The starting design was a nanobody directed at a thioredoxin family protein from Chloroflexota.

Target sequence: MHLPPPLFDPEREPVADVRAAFERAILDQKNVLIELGGDWCIWCHRLERFIRSHPELLYLRSFGFVHVKVHVEQDETDNDFIQRLPGFDGIPHFFVYQATGELLHSQDTELLEEGESYNYEKVWTFLATWGHATTGLH

Starting nanobody: QVQLQESGGGLVQPGGSLRLSCAASGSTISDFFLGWYRQAPGKQRELVAAITSGGGMGYADSVKGRFTISRDNAKNTVYLQMNSLKPEDTAVYYCTARPFFSPTPYWGQGTQVTVSS

Here is the predicted structure of the unmutated complex.
């Protein structure tokens, strides 16, 4: 069985990735979407598959945000970057930041679930509501 | 503790120019997100311009093309060059400096800009 490429690369430096996301977000006038997760997490894979299987949701995520995925360890949360974030209960988790660094929204993705997958309307509403960066600059 | 001190505000005629400066003390701000906000009487405070540690710049649509934000890390200072000023630019202008991932930025006390005949 061939393993897919990692969704959440533990070898990346999250501080550098997030700084780069904010740089791009300022230039593009977009919000930053930080997704916490891990390749060990089945719900992270289910969420990614769900979004990619719905072209409108993939469009909203890709064009509405500067999206960055951050790896979270299964058994610990002592990563220096994770310690800087607001509290969260589980993964996958979304934080939405204004390009200037202000936290706009924290989304528990369990609230977006339906059965063993996700609810289309709830995911759509989340992405559409927060993917309007020009409004956030006011 | 970072303290921000704005200067350069004042009364100017329409079409004129002003340069605002914001000097920081208490810590180096080279890694911070820096910004200028303004608040006119009876209106909400609005972001006018922002500059990242890497030099990326963003502007509100109402000032794009007329205002330029810049930073001088050696002087621990951020600037706002304001050209082609209009009466609607009249406001108190606030400098901000936000450390990376800080929930609250530091704010200056503000400097008044008045554009009037």
């Amino acid at each position: 069985m061939h393993l897919p490429p990692p969704l959440f690369d533990p070898e990346r430096e999250p501080v550098a990735d997030v700084r780069a996301a904010f740089e791009r977000a300022i230039l593009d006038q977009k919000n930053v979407l930080i997704e916490l997760g891990g390749d060990w997490c089945i719900w992270c894979h289910r969420l990614e598959r769900f979004i990619r299987s719905h072209p409108e949701l993939l469009y909203l995520r890709s064009f509405g945000f500067v999206h960055v995925k951050v790896h979270v360890e299964q058994d610990e949360t002592d990563n220096d970057f994770i310690q800087r974030l607001p509290g969260f209960d589980g993964i996958p988790h979304f934080f939405v930041y204004q390009a200037t660094g202000e936290l706009l929204h924290s989304q528990d993705t369990e609230l977006l679930e339906e059965g063993e997958s996700y609810n289309y309307e709830k995911v759509w509403t989340f992405l559409a509501t927060w993917g309007h960066a020009t409004t956030g600059l006011h | 503790q970072v303290q921000l001190q704005e200067s350069g505000g004042g009364l100017v005629q329409p079409g004129g120019s002003l340069r605002l400066s914001c000097a920081a003390s208490g810590s180096t701000i080279s890694d911070f997100f820096l910004g200028w906000y303004r608040q006119a009487p009876g209106k909400q405070r609005e972001l006018v311009a922002a500059i990242t540690s890497g030099g990326g710049m963003g502007y509100a649509d109402s000032v794009k093309g007329r205002f330029t934000i810049s930073r001088d890390n050696a002087k621990n200072t951020v600037y706002l060059q304001m050209n082609s000023l209009k009466p609607e630019d009249t406001a108190v202008y606030y400098c901000t400096a936000r450390p990376f991932f800080s929930p609250t930025p530091y704010w200056g006390q503000g400097t008044q800009v008045t554009v009037s005949s």

Binding was never measured, and all structures and outcomes here are computed predictions. The nanobody sat across target helices and a neighbouring loop. In its CDR3, F101 occupied a largely hydrophobic pocket formed by target V18, F22, I34, F81, R84, L85 and Y97, with binder F100 and R98 making contacts nearby. In CDR1, F33 rested on target F22 and T100, while T52 and the G54 backbone in CDR2 hydrogen-bonded to target E23.

## Candidate 1: R98P + F101E

What R98P + F101E produced was weaker predicted binding, with no reliable placement on the target. Proline removed the arginine that had hydrogen-bonded to the target T100 backbone, and glutamate offered a charge to the hydrophobic pocket. Either could have been responsible.

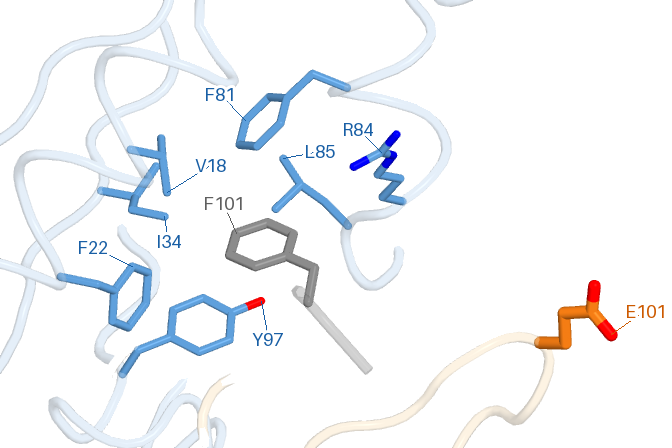
F101E overlaid on the parent pose near target F22, F81 and Y97, with the old side chain gray, the new one orange and target residues blue. Throughout, dashed lines are the polar contacts of just the one model drawn; the discussion ignores those that don't recur across predictions.

## Candidate 2: T52N + G58W

Predicted binding after T52N + G58W was reduced. Binder T52 had touched target E23 and I26, and G58 had only grazed I26. The new contacts were uncertain, but asparagine may have packed less well, or tryptophan may have lacked room.

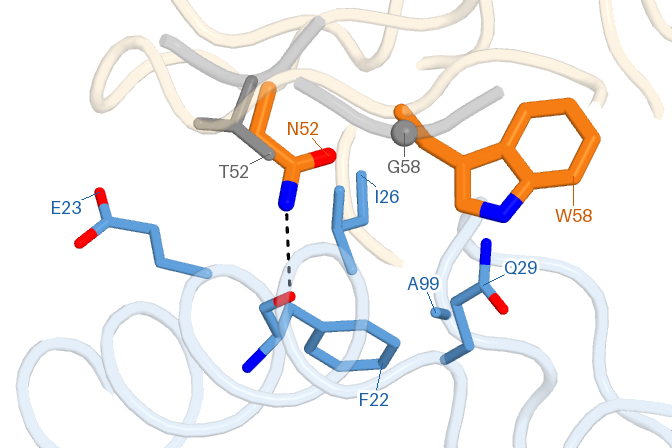
T52N + G58W beside target F22, E23, I26, Q29 and A99.

## Candidate 3: R98T

The computed binding outlook for R98T was negative. Arginine had bonded to the target T100 backbone and lain along G101 and E102, whereas the variant found no convincing position. Short, neutral threonine probably could neither span this loop nor complement its acidic E102.

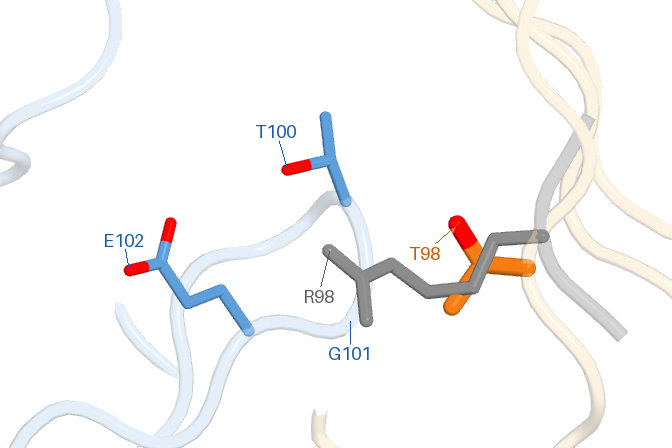
R98T beside target T100, G101 and E102.

## Candidate 4: D31S + L34F + F100R

Owing to D31S + L34F + F100R, the modelled complex weakened greatly and lost its defined arrangement. Binder D31 had only brushed target R19, and L34 had made no lasting contact, but F100 had covered target V15, V18 and R19. F100R was therefore a plausible cause, though it was not isolated here.

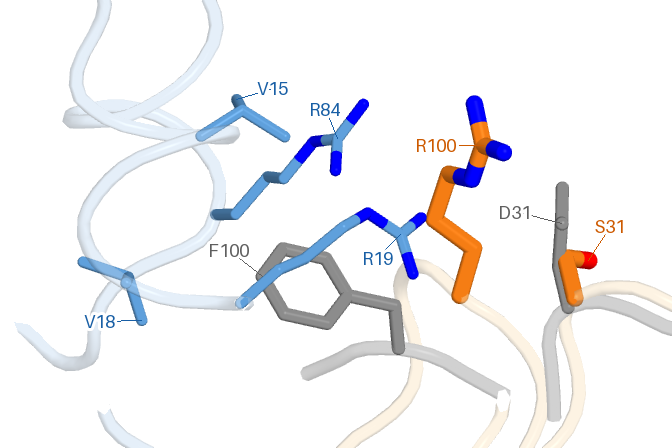
F100R + D31S overlaid on the parent pose near target V15, V18, R19 and R84.

## Candidate 5: T52Q

On this prediction, T52Q made binding much stronger. Glutamine kept threonine's packing against target E23 and I26, added F22, and exchanged the hydrogen bond to E23 for bonds to the backbone of target F22 and A99. Its greater length apparently brought an amide within reach of both helix and loop. Elsewhere, binder L47 met target T135, the G56 backbone bonded to target E23, and D61 bonded to target H138. This candidate became the parent sequence.

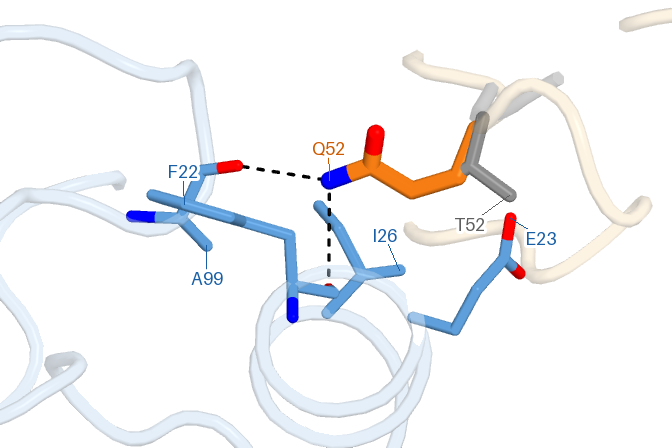
T52Q among target F22, E23, I26 and A99.

## Candidate 6: D31S + F33D + F101Y

What D31S + F33D + F101Y yielded was far weaker predicted binding and no dependable geometry. In the parent sequence, D31 formed a salt bridge with target R19, F33 leaned on target T100, and F101 filled the pocket. Losing the bridge, replacing a ring with a charge, or burying a hydroxyl could each have contributed.

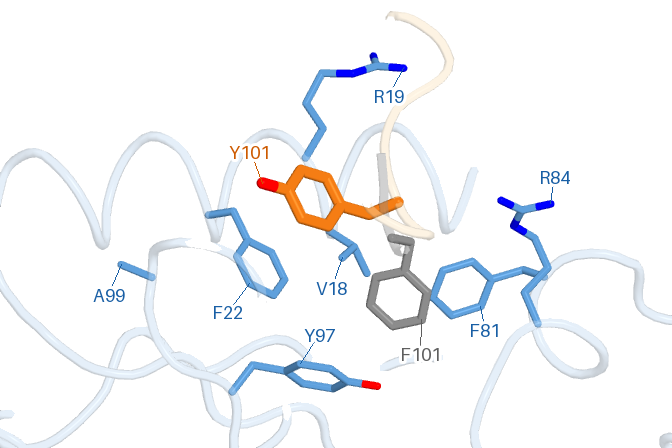
F101Y among target V18, F22, F81, R84 and Y97.

## Candidate 7: D31V

Expected binding after D31V was sharply reduced. Valine could not reproduce aspartate's salt bridge with target R19, and the nanobody could no longer be placed with confidence. Because this substitution came alone, it suggested that the charge pair mattered considerably.

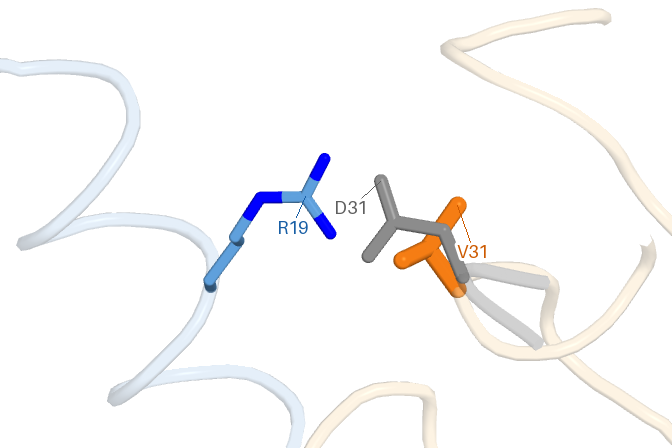
D31V overlaid on the parent pose beside target R19.

## Candidate 8: Q52F

For Q52F, the predicted outlook was strongly negative, and no clear binding mode emerged. Phenylalanine had no polar group to replace glutamine's bonds to the backbone of target F22 and A99. Its ring may also have been too bulky for the gap.

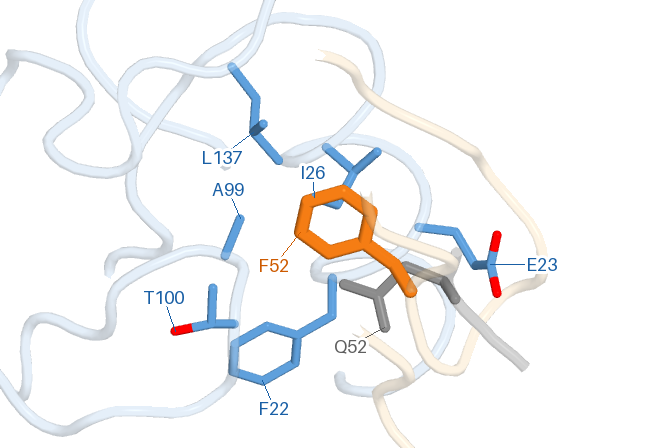
Q52F overlaid on the parent pose near target F22, E23, I26 and A99.

## Candidate 9: F100R

Owing to F100R alone, the modelled complex became much weaker, leaving the new contacts unresolved. Phenylalanine had lain against target V15, V18 and R19. Arginine probably matched the valines poorly and brought a like charge close to R19.

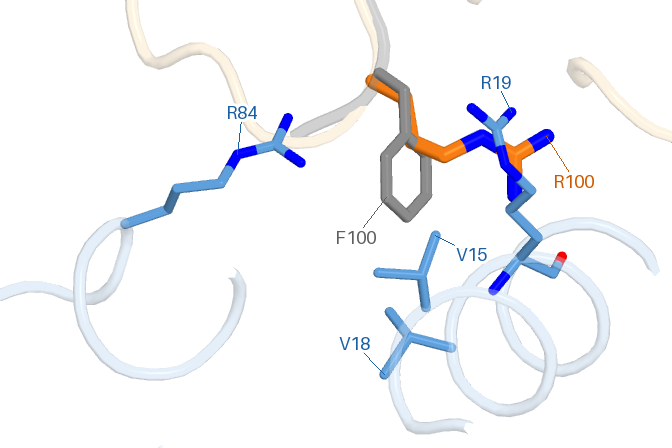
F100R overlaid on the parent pose near target V15, V18, R19 and R84.

## Candidate 10: Y59V + F101I

On this prediction, Y59V + F101I strengthened binding. Binder V59 retained tyrosine's main-chain hydrogen bond with the target H138 backbone, while I101 touched less of the pocket, keeping only target F22, R84 and Y97. Binder F100 now reached target F81 and D31 added a backbone hydrogen bond to target R19, although K64 lost its bond to target H138. These mixed changes did not clearly explain the gain, and neither substitution could be credited alone. Both entered the parent sequence.

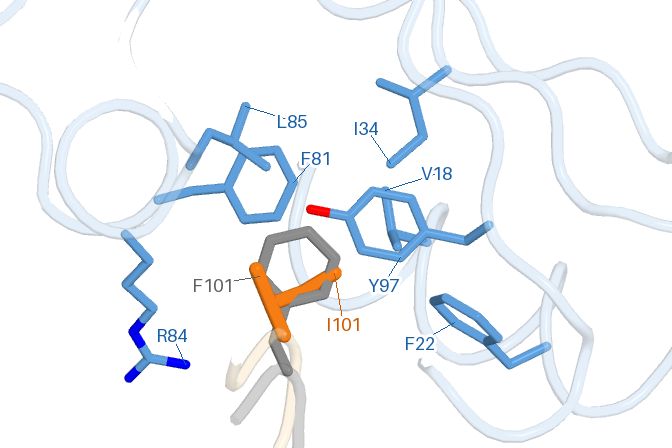
F101I among target V18, F22, I34, F81, R84, L85 and Y97.

## Candidate 11: D31P + F100L + I101L

What D31P + F100L + I101L gave was much weaker computed binding, without a trustworthy pose. The leucines preserved the hydrophobic character of CDR3, but proline removed both the charge and the backbone NH from the residue facing target R19. That loss was the likeliest cause, given the result for D31V.

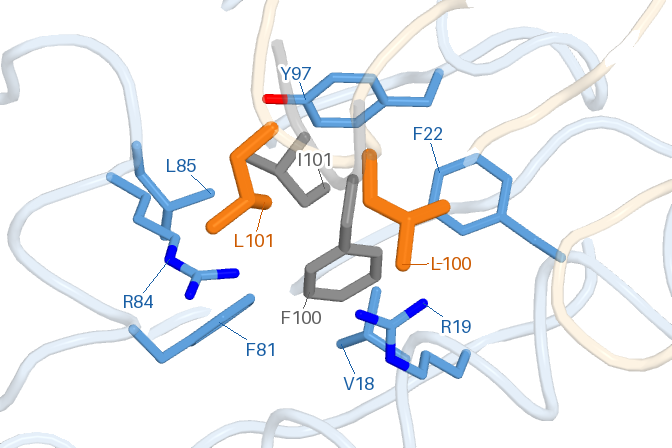
F100L + I101L overlaid on the parent pose near target R19, F22, F81 and Y97.

## Candidate 12: F100L + I101F + T104V

Predicted binding after F100L + I101F + T104V was improved. The restored F101 regained target V18, I34, F81 and L85, while the smaller L100 kept only target R19 and F22. Binder V104, like the threonine before it, made no consistent contact. Binder F33 gained packing on target F22 and G101, and R98 lost its hydrogen bond to target T100. One ring beside one aliphatic side chain may have fitted this region well, although the individual effects were not separated. All three substitutions passed into the parent sequence.

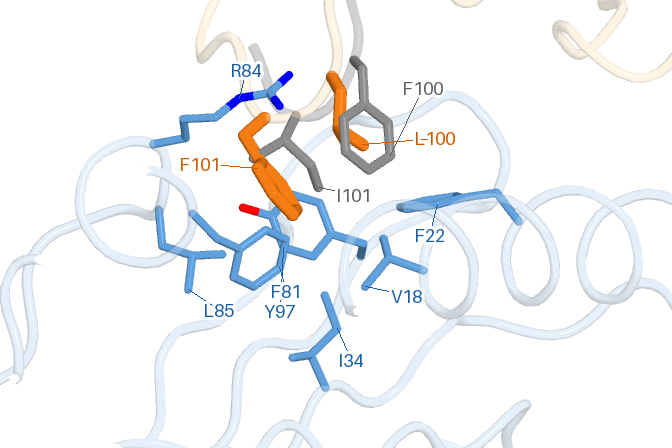
I101F + F100L among target V18, F22, I34, F81 and Y97.

## Candidate 13: F33V + G54A + G56A

The modelled outlook for F33V + G54A + G56A was roughly neutral. Valine held on to target T100 but gave up F22 and G101. Both alanines kept their backbone bonds to target E23 and added packing against it, with A56 also touching target L27, and binder R98 recovered its bond to target T100. Gains and losses may have cancelled, and the parent sequence was retained.

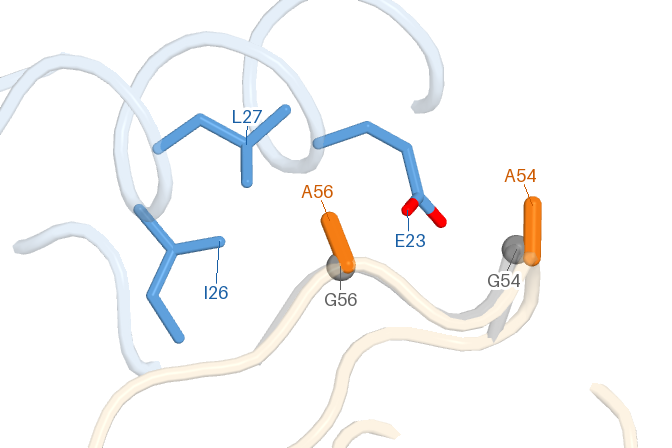
G56A + G54A beside target E23, I26 and L27.

## Candidate 14: Q52K + G58L + R98N

Owing to Q52K + G58L + R98N, the predicted complex weakened severely and had no settled orientation. Lysine replaced the amide that had linked target F22 and A99, leucine added bulk near target I26 and L137, and asparagine shortened the side chain lying along target G101 and E102. Their shares of the loss could not be distinguished.

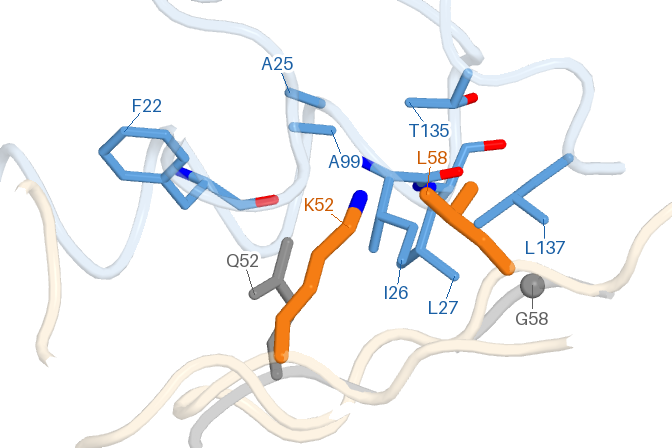
Q52K + G58L overlaid on the parent pose near target F22, I26, A99 and L137.

## Candidate 15: Q52T + G58N + L100Y

On this prediction, Q52T + G58N + L100Y made binding far weaker. Threonine still touched target E23 and I26 but lacked the bonds to F22 and A99. Binder N58 merely grazed target I26, and Y100 kept leucine's partners. Binder D31 and V59 lost their backbone bonds to target R19 and H138, respectively, and L47 parted from target T135. Reversing the favorable T52Q probably accounted for much of the decline.

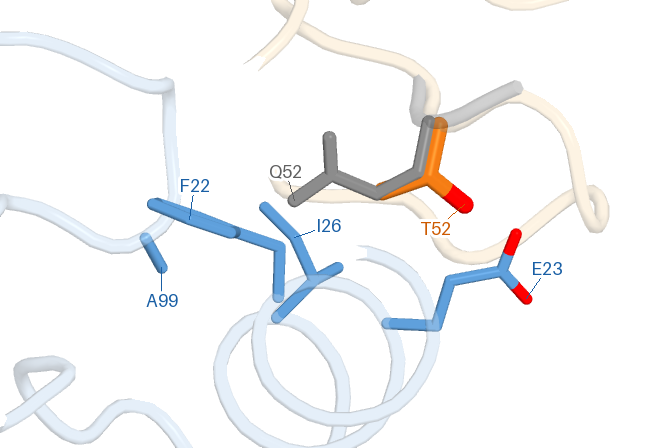
Q52T among target F22, E23, I26 and A99.

## The resulting design and the target's preferences

The best design overall was candidate 12: QVQLQESGGGLVQPGGSLRLSCAASGSTISDFFLGWYRQAPGKQRELVAAIQSGGGMGVADSVKGRFTISRDNAKNTVYLQMNSLKPEDTAVYYCTARPLFSPVPYWGQGTQVTVSS

It differed from the start by T52Q + Y59V + F100L + T104V and was predicted to bind far better, through a confidently modelled interface.

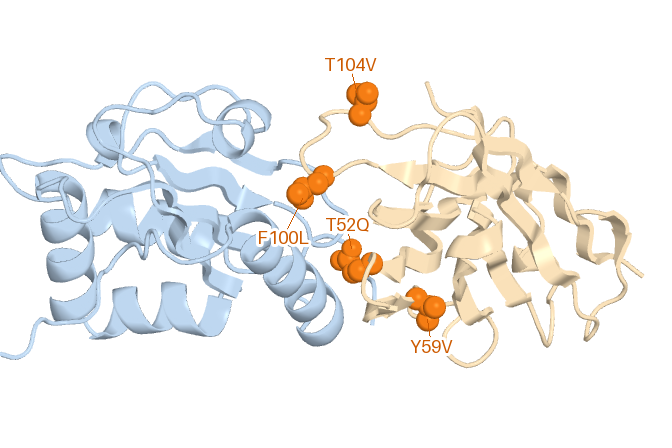
The whole final complex, with the target pale blue, the binder pale orange and side chains that differ from the start as orange spheres.

The predictions favored a hydrophobic anchor flanked by well-placed polar groups. The clearest preferences were glutamine at binder position 52, reaching the backbone of target F22 and A99, and aspartate at 31, pairing with target R19. Binder positions 100 and 101 did best with nonpolar side chains, particularly leucine followed by a pocket-filling phenylalanine, and arginine at 98 suited the target loop at G101 and E102. Backbone bonds from CDR2 to target E23 and H138 supported these contacts, and valine at binder 33 was tolerated together with alanines at 54 and 56.

Single substitutions argued against valine at binder 31, threonine or phenylalanine at 52, threonine at 98 and arginine at 100. Less certainly, because they appeared only in combinations, the predictions also disfavored a charge at 33, a polar group at 101 and larger replacements for glycine at 58.